A phenylalanine on a beta strand stands out in this binding site, beside a hydrophobic patch where the strand meets a helix. The target is the RCK C-terminal domain of bll3471, an uncharacterized transporter from Bradyrhizobium diazoefficiens, and the binder is a 123-residue nanobody. All structures and outcomes here are model predictions, so experiments might tell a different story.

Target sequence: LKAIPGNVLDVLVDNRNLHGRSIRDVADRIGGDARGVFLRALTRHGREAPLSADTRVYVGDVMTLVGSTRNIERAAKQVGQ

Starting nanobody: EVQLVESGGGLVQPGGSLRLSCAASGFTFSSYTMSWVRQAPGKGLEWIGRINTGGSTNYNPSLKSLVTISRDNSKNTLYLQMNSLRAEDTATYYCARDLPGLKSLYFHVFDYWGQGTTVTVSS

Numbering is sequential along each chain, with no antibody scheme. At the start, the binder's framework residues V37, L45, W47 and W113 gather around that phenylalanine, target F38. In CDR3, H108 and F110 make backbone hydrogen bonds with target L39, while L102, Y106 and F107 lie against the helical region. Each design is made from the current lead, the best so far, and compared with it.

The first design is V109->Y/F110->W. Binder V109 rests on target L39, and F110 lies against F38 while bonding to the L39 backbone. Predicted binding is far weaker. The model finds no reliable placement for the nanobody, perhaps because two enlarged side chains hold the paired backbones apart.

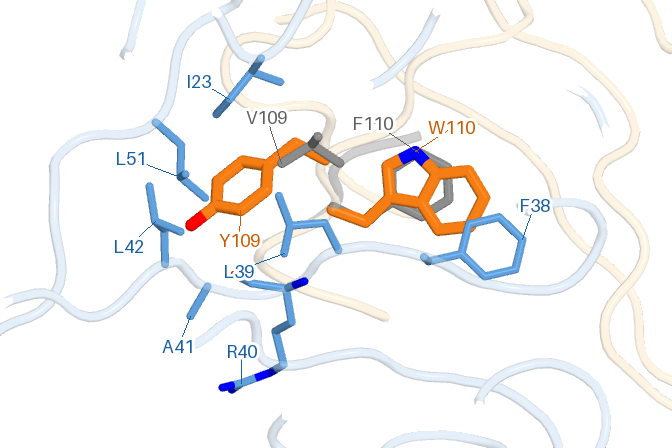
V109->Y/F110->W laid onto the earlier pose, with old side chains gray, new ones orange, and target residues, including F38, L39 and L51, blue. These views use one predicted model apiece and draw its polar contacts as dashes; the description keeps to bonds found in a majority of the models.

L102->V/V109->D changes the leucine that touches target I23, R24 and A53, along with the valine on target L39. By the model, this design is much less likely to bind. Its pose is uncertain, but putting a carboxylate against a leucine would plausibly be costly.

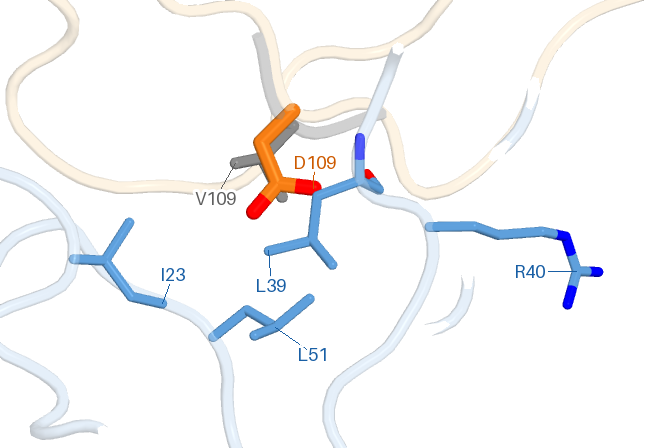
V109->D laid onto the earlier pose, near target I23, L39, R40 and L51.

L102->Y/F107->I alters the same leucine and binder F107, whose ring sits among target A27, I30, A34 and L39. Predicted binding is much weaker, and no dependable complex emerges. A short, branched isoleucine may fail to fill the ring's space, though the tyrosine could also be responsible.

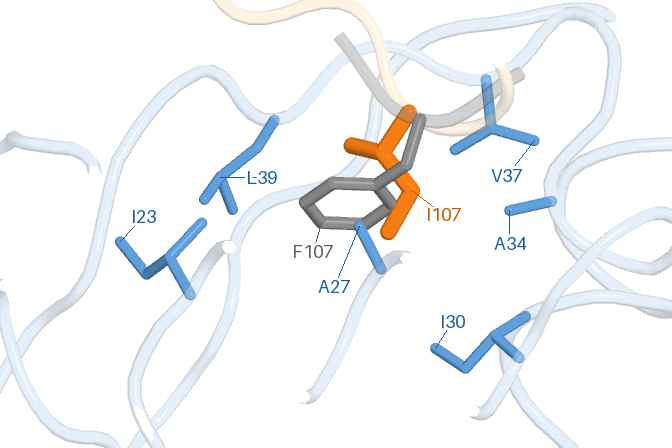
F107->I among target A27, I30, A34 and L39.

In F107->N/F110->M, the binder gives up two rings, one by target A27 and A34 and one on target F38. The model makes binding far less likely. There are no trustworthy contacts to read, but asparagine seems a poor partner for a patch of aliphatic side chains.

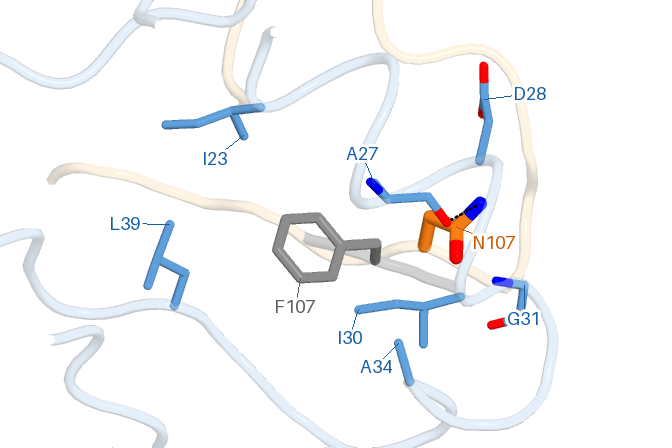
F107->N with target A27, I30, A34 and L39.

H108->L/D111->W replaces a histidine that touches target F38 and pairs with the L39 backbone, plus an aspartate that grazes target R40. The result is far weaker predicted binding, with the pose unresolved. Leucine can make the same backbone bonds in principle, so the trouble may lie in side-chain fit or loop shape.

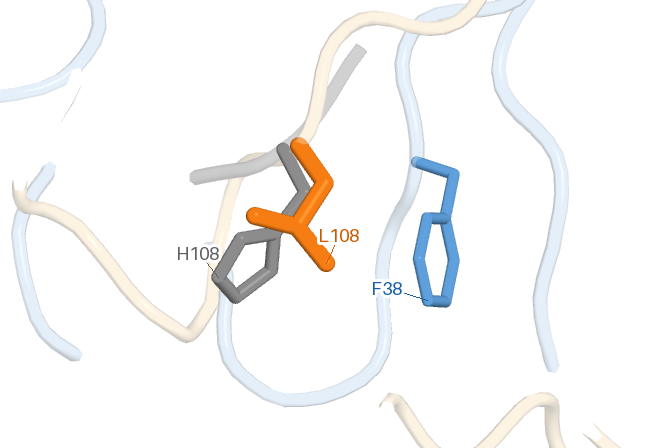
H108->L beside target F38.

L102->M/F110->W revisits the leucine against target I23, R24 and A53 and the phenylalanine on target F38 and L39. Predicted binding is much weaker. M102 keeps the leucine's partners, and W110 still touches F38 but loses the backbone bond to L39. Binder V37 and W47 come off F38 and F107 leaves target I30, while binder Q39 and W113 pick up target P5 and I4, respectively. The larger indole may be wedging the framework into a different position.

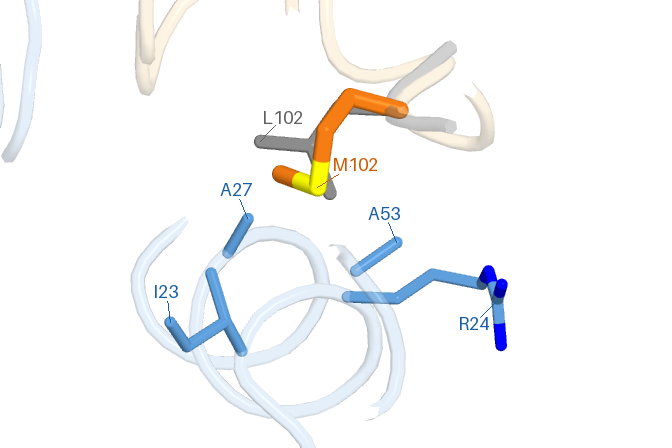
L102->M near target I23, R24, A27 and A53.

F107->Y/F110->H puts more polar rings in place of the phenylalanines on the target's A27 patch and on F38. This design is far less likely to bind, according to the model, which cannot settle on a pose. Aromatic character alone seems insufficient, possibly because the polar groups shed water without finding partners.

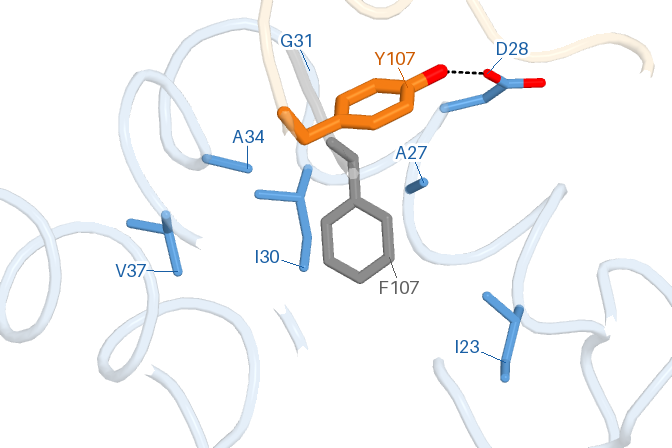
F107->Y among target I23, A27, I30 and A34.

H108->M/V109->M changes the neighbours that touch target F38 and L39, respectively. Predicted binding comes out far weaker, with no convincing arrangement of the chains. Valine favors an extended backbone, so flexible methionines might loosen the segment that pairs with the target strand.

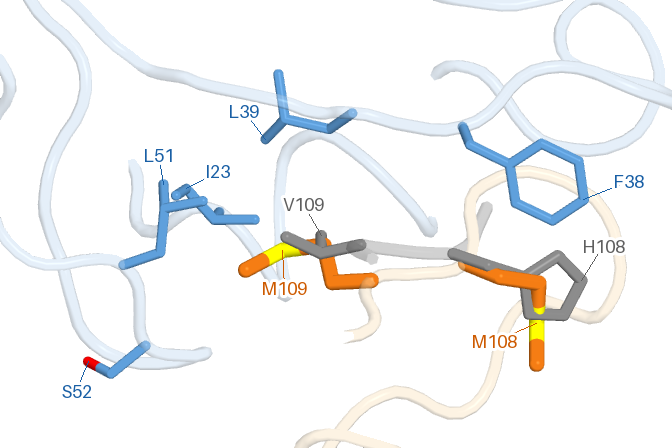
H108->M/V109->M with target F38, L39 and L51.

K103->N/F110->M combines an edit at a lysine with no lasting target contact and another at the ring on target F38. Predicted binding is stronger, and the design becomes the current lead, carrying both edits forward. M110 keeps the F38 contact and the backbone bond to target L39, while N103 has no steady partner. Methionine may adapt better to the space around F38, or asparagine may help the loop, but the contacts do not explain the gain. Since M110 is tolerated here, N107 looks the likelier problem in the earlier pairing.

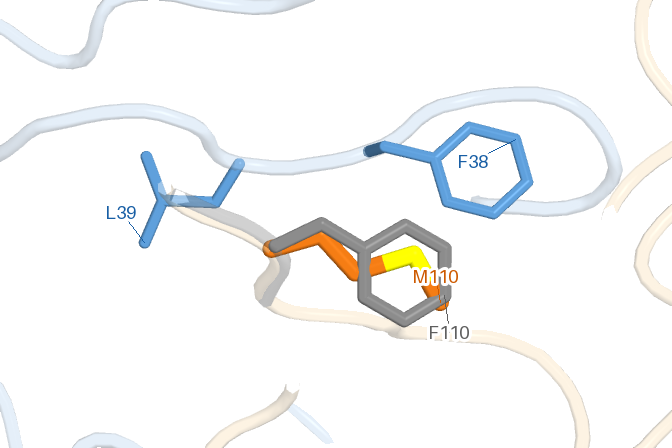
F110->M beside target F38 and L39.

L99->S/F107->I edits the leucine on target L51 and the ring among target A27, I30, A34 and L39. Against the new lead, the model finds binding much less likely and offers no reliable pose. Both edits remove nonpolar surface, which could account for the loss.

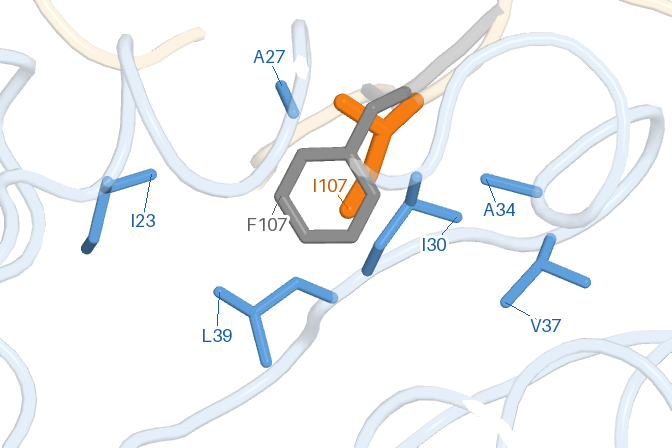
F107->I with target A27, I30, A34 and L39.

L99->H/Y106->M again changes the leucine on target L51, now with a tyrosine that lies over target G31, G32 and R35 and, in this lead, hydrogen bonds to R35. Predicted binding is far weaker. H99 keeps the L51 contact and adds a hydrogen bond to its backbone, but M106 retains only G31. Binder F107 also loses target I30, and Y112 loses target K2. The new bond apparently cannot repay the loss of a flat ring over the glycines and its link to the arginine.

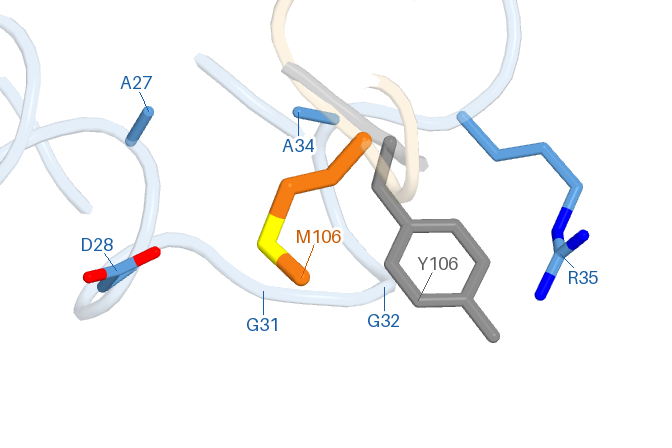
Y106->M near target G31, G32, A34 and R35.

G101->E/Y106->G replaces a glycine that just brushes target R24 and A53, together with the tyrosine over target G31, G32 and R35. By the model, binding becomes far less likely. With the pose uncertain, there is no evidence of a salt bridge from E101 to R24. Glycine at 106 removes the ring and probably makes the loop floppier.

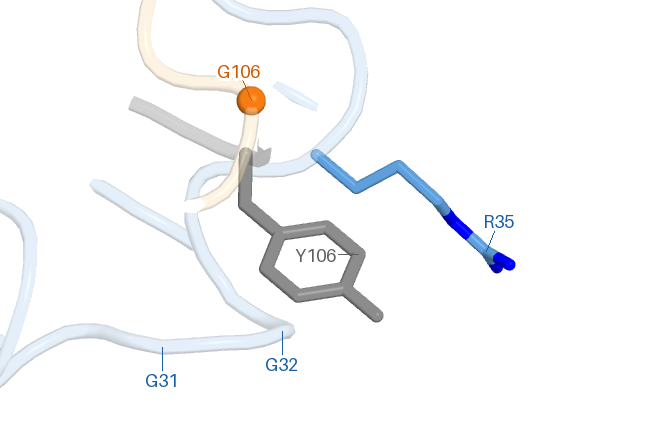
Y106->G beside target G31, G32 and R35.

F107->L/V109->A swaps in other hydrophobic residues for the ring on target A27, I30, A34 and L39 and the valine on L39. Predicted binding is weaker, though the drop is smaller than in the earlier losses. A109 still touches L39, whereas L107 reaches only A27 and A34. Leucine seems to offer suitable chemistry with too little reach.

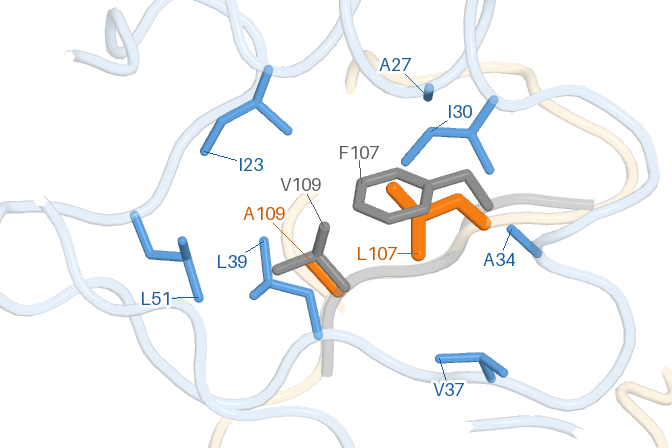
F107->L/V109->A among target A27, I30, A34 and L39.

L102->Y/F107->W enlarges the leucine by target I23, R24 and A53 and the ring by target A27 and A34. The design is much less likely to bind, by the model, and has no well-defined pose. The surface along the helix may lack room for one or both larger rings.

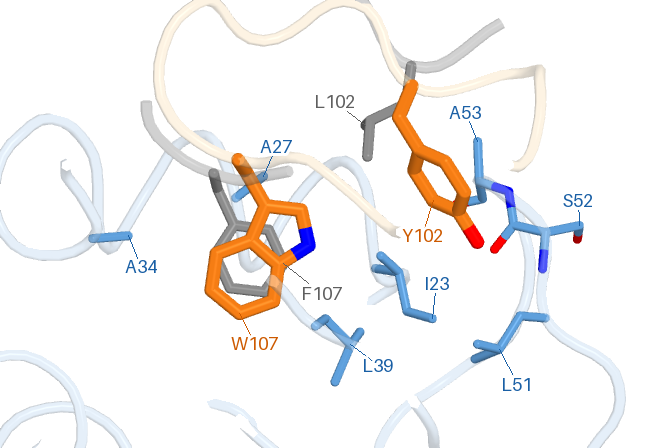
L102->Y/F107->W with target I23, A27, A34, L39 and A53.

G101->A/F107->Y adds a methyl to the glycine near target R24 and A53, and a hydroxyl to the ring on target A27, I30, A34 and L39. Much weaker predicted binding follows. A101 remains marginal, while Y107 now touches target I23 and A27, giving up the rest of its patch. Binder L102 loses R24, and framework Q39 and L45 gain contacts with target G6 and G67, respectively. The hydroxyl probably displaces the ring from its nonpolar seat.

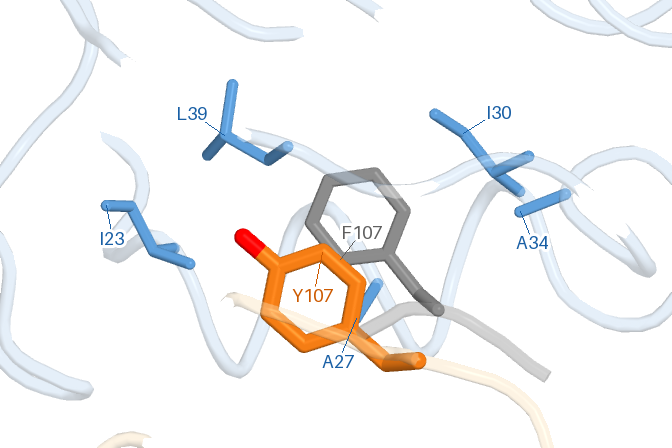
F107->Y near target I23, A27, I30, A34 and L39.

L99->Y/G101->F introduces rings at the leucine on target L51 and the glycine that skims target R24 and A53. The model makes this design more likely to bind, so both edits pass into the current lead. Y99 only grazes L51, but F101 settles against target L51, S52 and A53. Covering that loop with a new hydrophobic side chain is the likely benefit, although neither edit is tested alone.

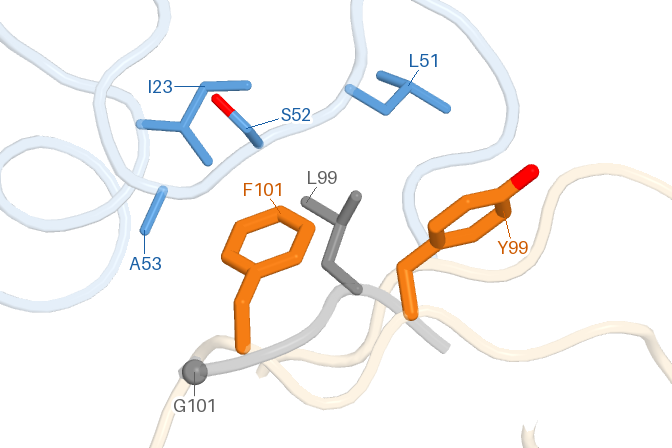
L99->Y/G101->F with target I23, L51, S52 and A53.

F107->S/D111->S replaces the ring, now on target A27, A34 and L39, and the aspartate at the fringe of target R40 and L51. Predicted binding is far weaker, and the nanobody cannot be placed with confidence. Serine would presumably leave the hydrophobic patch unfilled.

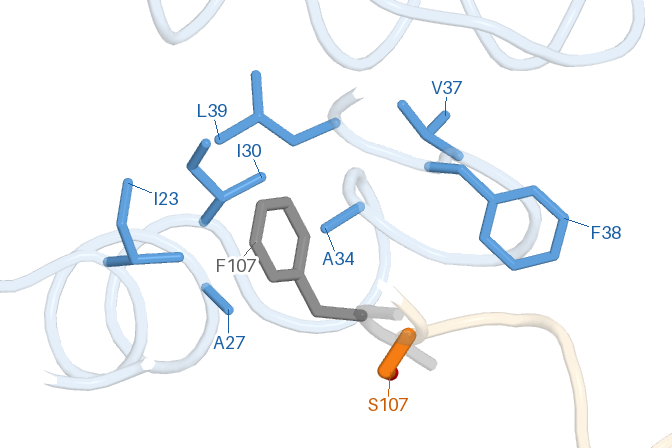
F107->S among target A27, A34, V37 and L39.

Y99->L/L105->P restores leucine where tyrosine brushes target L51 and puts proline at a position with no persistent target contact. Predicted binding is stronger, and this becomes the current lead with both edits. L99 itself only grazes L51, and P105 has no steady partner. The contacts change elsewhere: binder F107 gains target V37, F38 and L65, while L102 loses target A53. Proline restricts the backbone and may shape CDR3 so that F107 sits deeper, though the reversion could contribute.

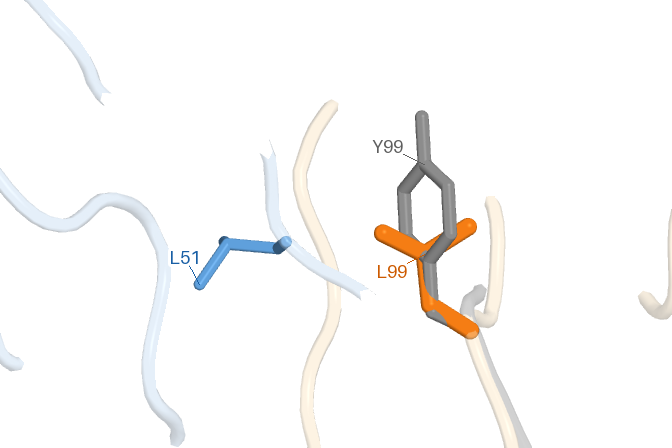
Y99->L beside target L51.

L102->Y/Y112->Q changes the leucine now on target I23, R24 and A27 and the tyrosine against target K2. By the model, this design is less likely to bind, so the current lead stays. Y102 scarcely reaches R24, and Q112 holds no stable contact. Binder F107 trades target V37, F38 and L65 for I23, while L45 and L99 pick up target P5 and L51, respectively. A ring at 102 may fit the helix poorly and unseat F107, and losing K2 may add to the cost.

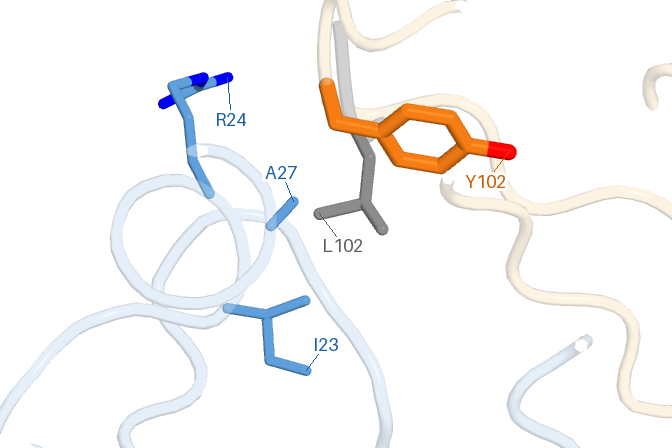
L102->Y near target I23, R24 and A27.

The best design overall is the one produced by Y99->L/L105->P. It differs from the start by G101->F/K103->N/L105->P/F110->M, its predicted binding is far stronger, and its interface is modelled with confidence.

Final nanobody: EVQLVESGGGLVQPGGSLRLSCAASGFTFSSYTMSWVRQAPGKGLEWIGRINTGGSTNYNPSLKSLVTISRDNSKNTLYLQMNSLRAEDTATYYCARDLPFLNSPYFHVMDYWGQGTTVTVSS

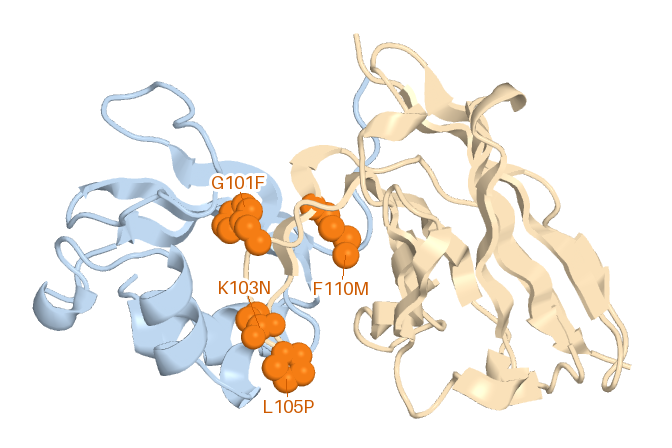
The whole final complex, with the target pale blue, the binder pale orange, and the side chains of G101->F/K103->N/L105->P/F110->M as orange spheres.

The predictions favor a binder that encloses target F38 with framework V37, L45, W47 and W113, and pairs the backbone of positions 108 and 110 with target L39. Histidine at 108, valine at 109 and methionine or phenylalanine at 110 suit that arrangement. On the helical side they favor phenylalanine at 107 for the patch around target A27, A34 and L39, tyrosine at 106 over target G31, G32 and R35, and leucine at 102 against target I23 and R24. Phenylalanine at 101 extends the interface over target L51 to A53, and proline at 105 may support the loop without a contact of its own.

Because the edits came in pairs, the warnings rest on patterns. Every design that replaces binder F107, whether with something smaller, larger or more polar, has weaker predicted binding, as does every design that alters L102, Y106, H108 or V109. The predictions also argue against tryptophan at 110. They favor keeping this closely fitted core and adding hydrophobic surface at its edge, where there is still room.